A surface of leucines interspersed with a few charged and polar groups sets a binder two tasks: covering hydrocarbon closely and accommodating the groups that prefer water. The site considered here, on a bacterial hexapeptide-repeat transferase, is such a surface, and it is mostly helical. The binder is a nanobody, numbered sequentially along its chain rather than by an antibody scheme. All structures and binding outcomes described here are computed predictions, and none comes from an assay.

The target sequence is: MSLPNIGDFIDSPNSLLLSLIGKLTPWQALSELESLIDKLLLGLDSQEYLINNKQAIHKSATIEPNAQLKGSMIIGSNCFIANGSLVRGGVILEANCTIGHCSELKTAFLFTGSKLAHLNFVGDSVIGSDVNIEGGAVIANYRNEWLDKEIQIFHKNQHIATGVLKFGALVGNHSRIGANAVIAPGAILSPNTIIRRGEAVDQYQNT

The starting nanobody is: DVQLQASGGGSVQAGGSLRLSCVASQNIANVPYLGWYRQVPGSQRERVALIIDWLIGYAGSVEGRFTISRDNAKNSIYLQMNNLKPEDSAVYYCRAYFSRQYWGQGTQVTVSS

Modelled complex:
């Protein structure tokens, strides 16, 4: 079996979410994300979460004025969503996540403790625990430069077609994505990956 | 108007097994959220195992030892608990969503060292 399963890259102790999606590929899990949010909302404790219009926000989370929250989401305990940010397209944040000033998060899972610092775009991605994405870094989700837009990845010396038109990255635990780095669509990053500031990473084309 | 009847609890020595059952008074085939929770006196209820449509998930403390399953023909949800530890001692509750959430009455599990 050569497919990258989420559970091979992310370890989040006691995570129900990881237990649910850990045997899926990242693009399979992302395809189910909005439906999964709808079902998870059914089981959330209204004493712990403010639930309105398919958005569940843990009462301990901080949402600054002028943060834009669009669509379905679950925002876990002690998350911080800064002014000027945009969260859309289906999002689940586990505990202690940060979406920093003017960052955009679209269609994503963020596991415990992960942070978008400032001025980021991250789309159609699964972000592990304790990942830090420095200011200005981008995880792109669309192969604008390809004629055929199907996202392909490179994993275990194989080129694999995902069957989807949008997919950013699977980012393993404790990875550090440097300021203004650009991650091309279809990245599979092992735990503890360090991407240098300003680095352009394209795993599919650099093989 | 929906009843969940939980059973199968009891006392067992560490390393032992128990199987919990929860019978619903209505058809569970299209229920989108089924689960088992547990509670120790003085603590919050803890999610132990969950079925969401085709996805199954477990708390990390029980993964590999517990298995949740369903039998739609019997309107039943099960929790097979293997290699039990004293810290698994709790009242176990089944939960199901039938247009709103419903809870079983609980069944006590006691694991002695």

Each trial mutates the parent sequence, meaning the best design so far, and is compared with it. Mutated residues always belong to the binder.

The first trial makes Ile56Val in CDR2, where isoleucine only grazes the target's Ser19 and Leu20. Predicted binding is essentially unchanged, and the parent sequence stays. Valine makes the same marginal contact, suggesting that the extra carbon contributes little.

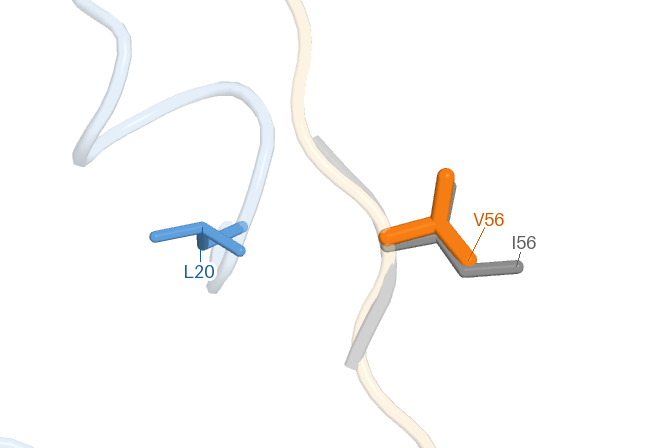
Ile56Val is shown beside the target's Leu20, with the old side chain gray, the new one orange and target residues blue. Throughout, dashed lines are the polar contacts of just the one model drawn; some don't hold up in repeat predictions, and the text doesn't count them.

Ile56Thr replaces the same lightly engaged isoleucine. The mutation is predicted to improve binding and is carried forward. Threonine still only brushes the target's Ser19 and Leu20, while the binder's Leu50 gains contact with Leu20. Since the similarly shaped valine brings no gain, the hydroxyl may suit a partly exposed position.

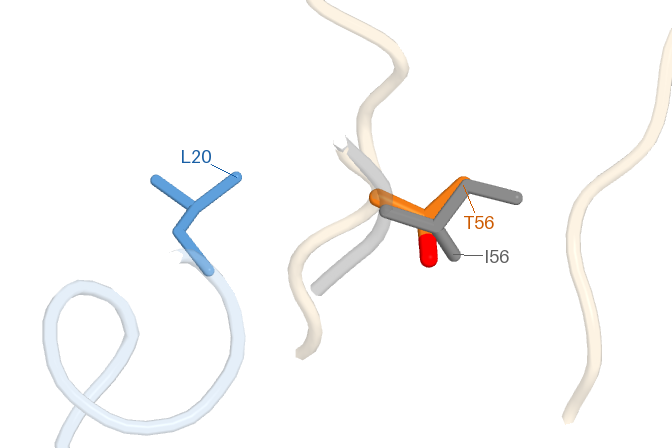
Ile56Thr is shown with the target's Leu20.

The next trial combines Ile52Leu and Trp54Tyr in CDR2. In the parent sequence, Ile52 lies against the target's Leu36, Lys39 and Leu40, and Trp54 against its Leu24. By the model, the variant is far more likely to bind, and both mutations are kept. Leu52 trades Leu36 for Leu20, and Tyr54 rests against the target's Glu32 and hydrogen-bonds to it. The binder's Pro32 loses contact with Lys39, and its Leu50 with Leu20. A better-fitting aliphatic side chain and a hydroxyl paired with a carboxylate could both help, but their shares cannot be separated.

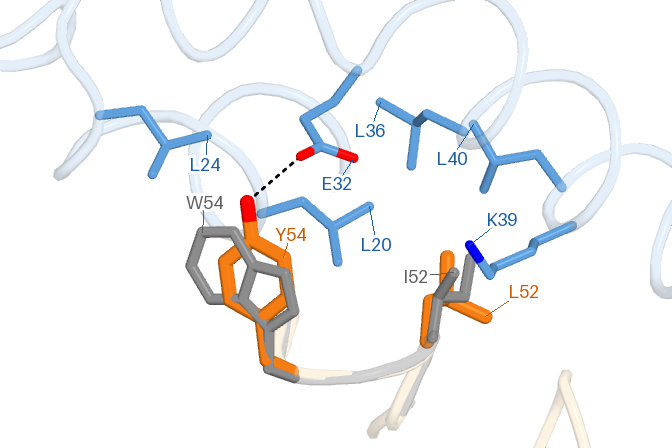
Ile52Leu and Trp54Tyr are shown with the target's Leu20, Leu24, Glu32, Leu36, Lys39 and Leu40.

Leu50Trp enlarges a CDR2 residue that sits against the target's Leu16. It is predicted to impair binding severely and is discarded. The model finds no reliable placement for the variant, perhaps because an indole cannot fit the space that leucine fills.

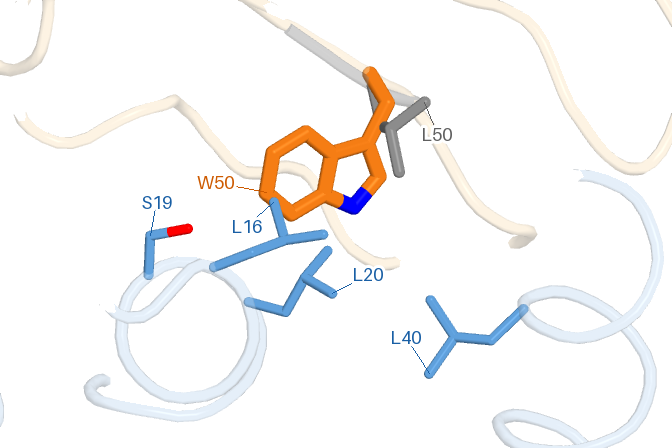
Leu50Trp, overlaid on the parent's pose, is shown with the target's Leu16, Ser19, Leu20 and Leu40.

In CDR3, Arg95Met removes a side chain that hydrogen-bonds to the backbone of the target's Gly43. The variant is about as likely to bind, by the model, and is not adopted. Methionine only skims Leu42 and Gly43, but the binder's Tyr37 now bonds to the Gly43 backbone, its Gln44 meets the target's Glu48, and its Leu50 regains Leu20. These contacts may offset the loss.

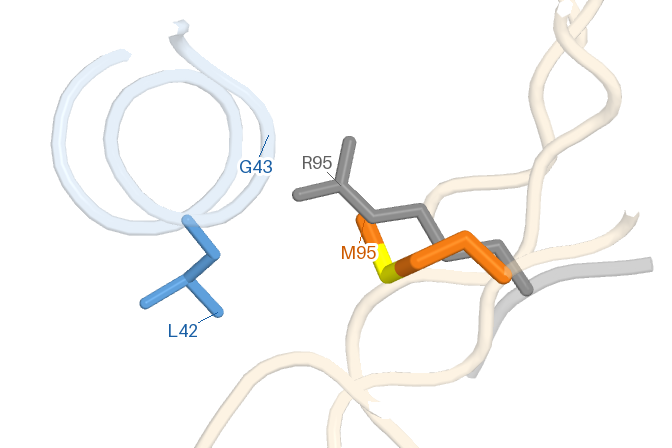
Arg95Met is shown with the target's Leu42 and Gly43.

Pro32Ile alters CDR1 where proline contacts the target's Leu42. The model makes this variant much less likely to bind, so proline stays. Isoleucine reaches both Lys39 and Leu42, although the binder's Tyr54 no longer packs against the target's Glu32. Proline's restraint on the loop may matter more than the added contact.

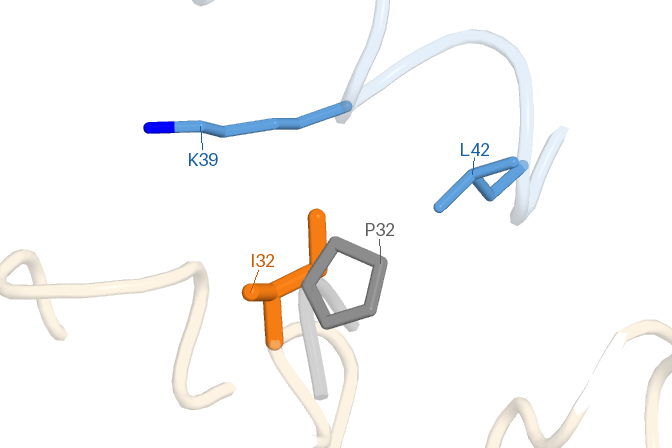
Pro32Ile is shown with the target's Lys39 and Leu42.

Asp53Thr in CDR2 is tried together with Gln101Val in CDR3. Asp53 rests against the target's Lys39, and Gln101 hydrogen-bonds to the backbone of its Leu42. The pair is predicted to impair binding, and neither is kept. Thr53 hydrogen-bonds to Lys39, while Val101 scarcely reaches Leu42, whose backbone bonds instead to the binder's Arg95. Tyr54 again loses its packing against Glu32. Losing the glutamine amide may be costly, but this trial does not isolate it.

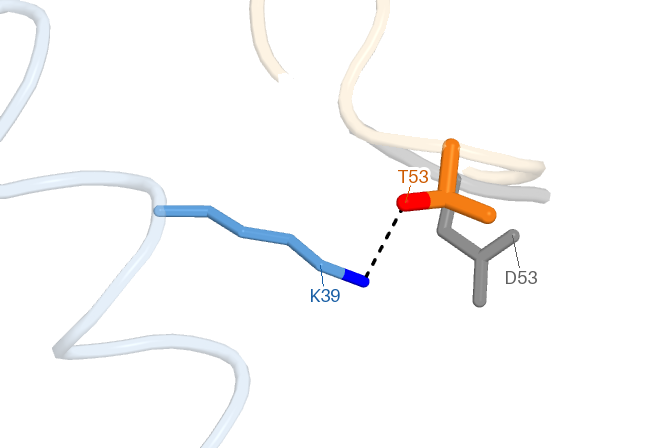
Asp53Thr is shown with the target's Lys39.

Gly57Met adds a long side chain where CDR2 passes lightly over the target's Leu16, Ser19 and Leu20. Binding is predicted to be greatly impaired, and the parent sequence stands. No dependable pose emerges, which suggests too little room for methionine.

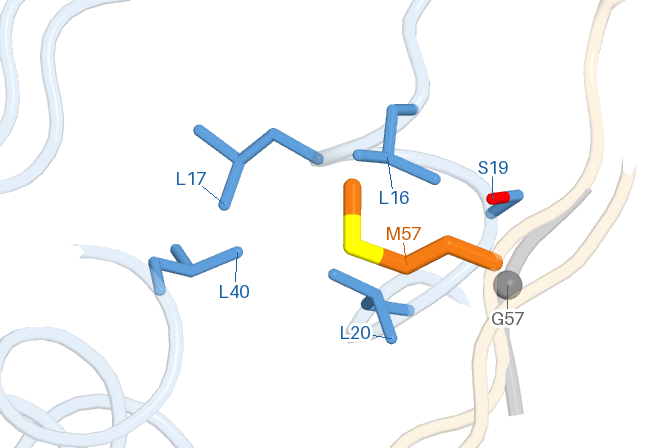
Gly57Met, overlaid on the parent's pose, is shown with the target's Leu16, Leu17, Ser19, Leu20 and Leu40.

Tyr33Val and Arg95Thr shorten two side chains at once: the CDR1 tyrosine covering the target's Leu42 and Gly43, and the arginine bonded to the Gly43 backbone. The variant is far less likely to bind, by the model, and is dropped. The nanobody shifts, leaving Val33 faintly touching Leu40 and Thr95 without a stable partner. New contacts form elsewhere, but the binder's Tyr58 loses its backbone hydrogen bond to Ser19, Tyr97 leaves Leu42, and Tyr54 stops packing against Glu32. Together, the truncations probably remove support for the original pose.

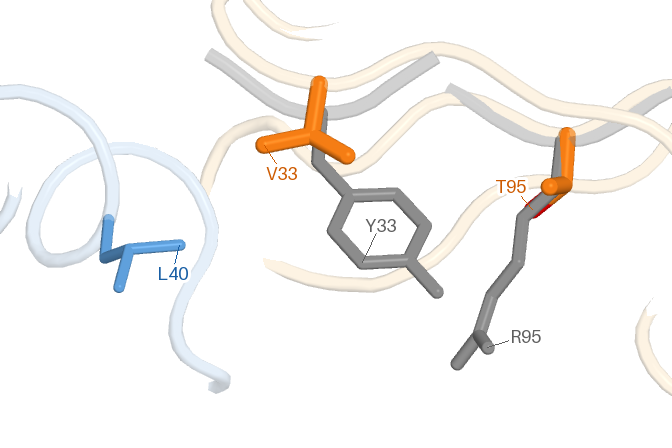
Tyr33Val and Arg95Thr are shown with the target's Leu40, the old binder overlaid on the new pose.

Thr56Ser removes a methyl group from the residue that skirts the target's Ser19 and Leu20. The prediction hardly moves, and threonine is retained. Serine touches both just as lightly, consistent with the hydroxyl mattering more than bulk here.

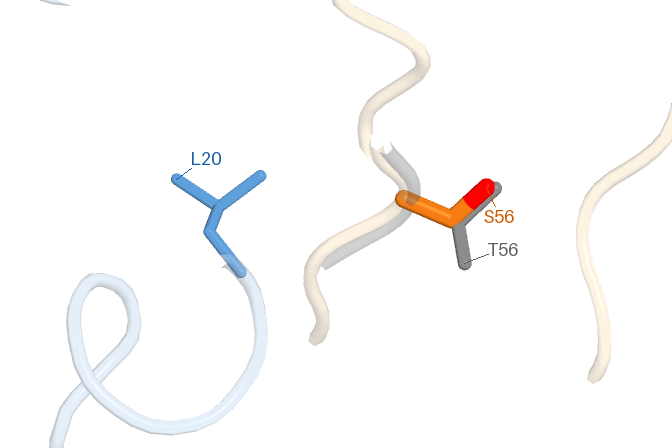
Thr56Ser is shown with the target's Leu20.

Thr56Pro is then paired with Tyr58Phe, changing both that threonine and the CDR2 tyrosine that forms a backbone hydrogen bond with the target's Ser19. These mutations are predicted to impair binding sharply and are set aside. In a shifted pose, Pro56 has no lasting contact, Phe58 lies against the target's Leu20, Ile21, Leu24 and Leu36, and the binder's Ser61 and Val62 engage Ser19 and Leu16, respectively. Proline may distort the backbone, or the more hydrophobic ring may favor another placement.

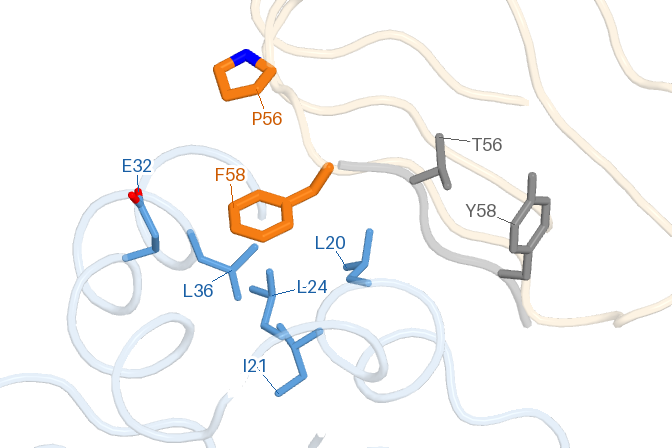
Thr56Pro and Tyr58Phe are shown with the target's Leu20, Ile21, Leu24, Glu32 and Leu36, the old binder overlaid on the new pose.

Leu52Val shortens the side chain spanning the target's Leu20, Lys39 and Leu40. By the model, binding becomes less likely, and leucine remains. Valine keeps only Lys39; the binder's Pro32 regains that lysine, but Gln101 loses its bond to Leu42. Valine appears too short to reach the two leucines.

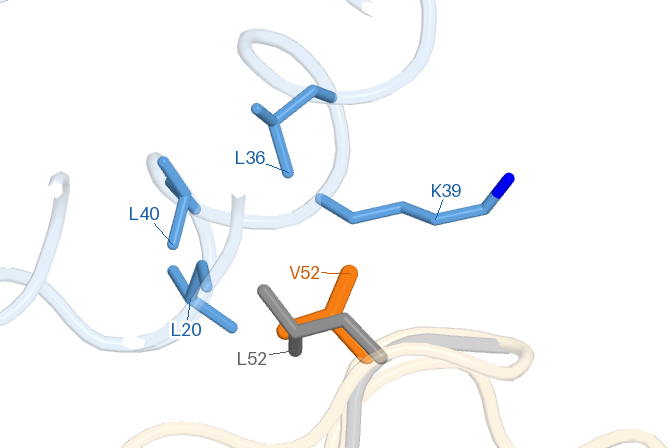
Leu52Val is shown with the target's Leu20, Leu36, Lys39 and Leu40.

Asp53Gly removes the side chain resting against the target's Lys39. This is predicted to improve binding, and the variant becomes the parent sequence. Glycine barely meets the lysine, so the contacts do not explain the gain. It may ease the CDR2 turn or spare the cost of partly burying a carboxylate.

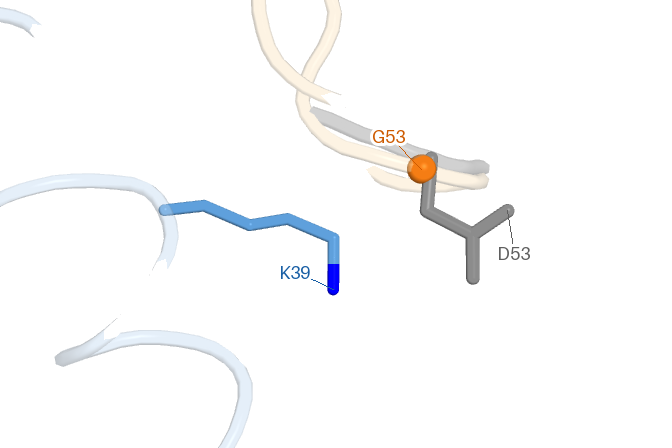
Asp53Gly is shown with the target's Lys39.

Gly57Ala places a methyl group where glycine lies just within reach of the target's Leu16, Ser19 and Leu20. The model rates the variant less likely to bind, and it is not kept. Alanine does pack against Ser19 and Leu20, but, taken with methionine, the result suggests that this position needs glycine's small size or backbone freedom.

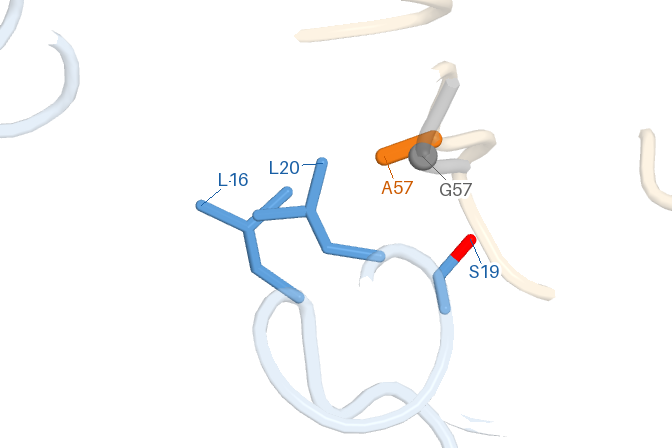
Gly57Ala is shown with the target's Leu16, Ser19 and Leu20.

Tyr33Glu exchanges the ring over the target's Leu42 and Gly43 for a carboxylate. It is predicted to impair binding heavily, so tyrosine stays. Glutamate, like the earlier valine, makes only glancing contact, which suggests that this patch needs broad, uncharged cover.

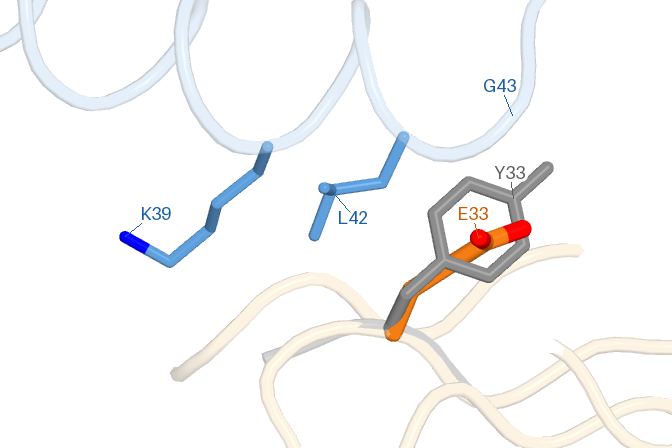
Tyr33Glu is shown with the target's Lys39, Leu42 and Gly43.

Ser99Gly changes a CDR3 residue with no persistent target contact. Predicted binding stays about level, and the parent sequence is retained. Glycine also makes no lasting contact, which probably accounts for the neutral result.

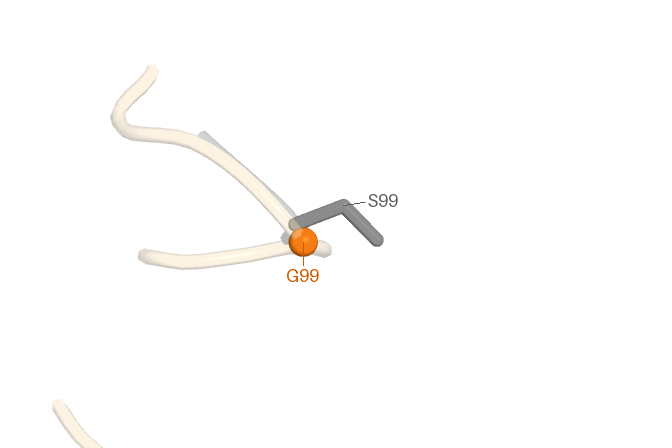
Ser99Gly is shown, with no target residue near enough to draw.

The best design carries Ile52Leu, Asp53Gly, Trp54Tyr and Ile56Thr. By the model, it is far more likely to bind than the starting nanobody, and its interface is predicted with confidence.

Its sequence is: DVQLQASGGGSVQAGGSLRLSCVASQNIANVPYLGWYRQVPGSQRERVALILGYLTGYAGSVEGRFTISRDNAKNSIYLQMNNLKPEDSAVYYCRAYFSRQYWGQGTQVTVSS

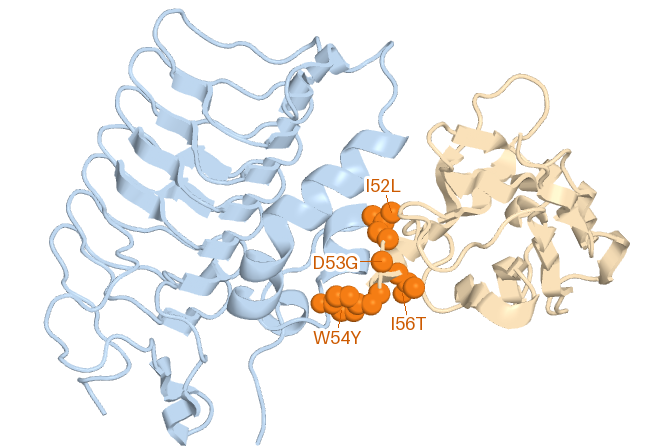
The whole final complex is shown with the target pale blue, the binder pale orange and the side chains that differ from the start as orange spheres.

The predictions favor a binder that covers this target's leucines with closely fitted side chains. In CDR2, that means Leu50 against the target's Leu16, Leu52 across Leu20, Lys39 and Leu40, and Leu55 against Leu24. Pro32, Tyr33 and Tyr97 of the binder cover the target's Leu42. Polar anchors join Tyr54 to Glu32, Tyr58 to Ser19 and Gln101 to Leu42, the latter two through backbone hydrogen bonds, although none is tested alone. Glycine is preferred at binder positions 53 and 57, and a small hydroxyl-bearing residue at 56, while position 95 tolerates methionine and 99 tolerates glycine. The changes to avoid are added bulk at 50 or 57, a shorter side chain at 52, and loss of the proline at 32 or the aromatic ring at 33, even where a replacement makes more contact.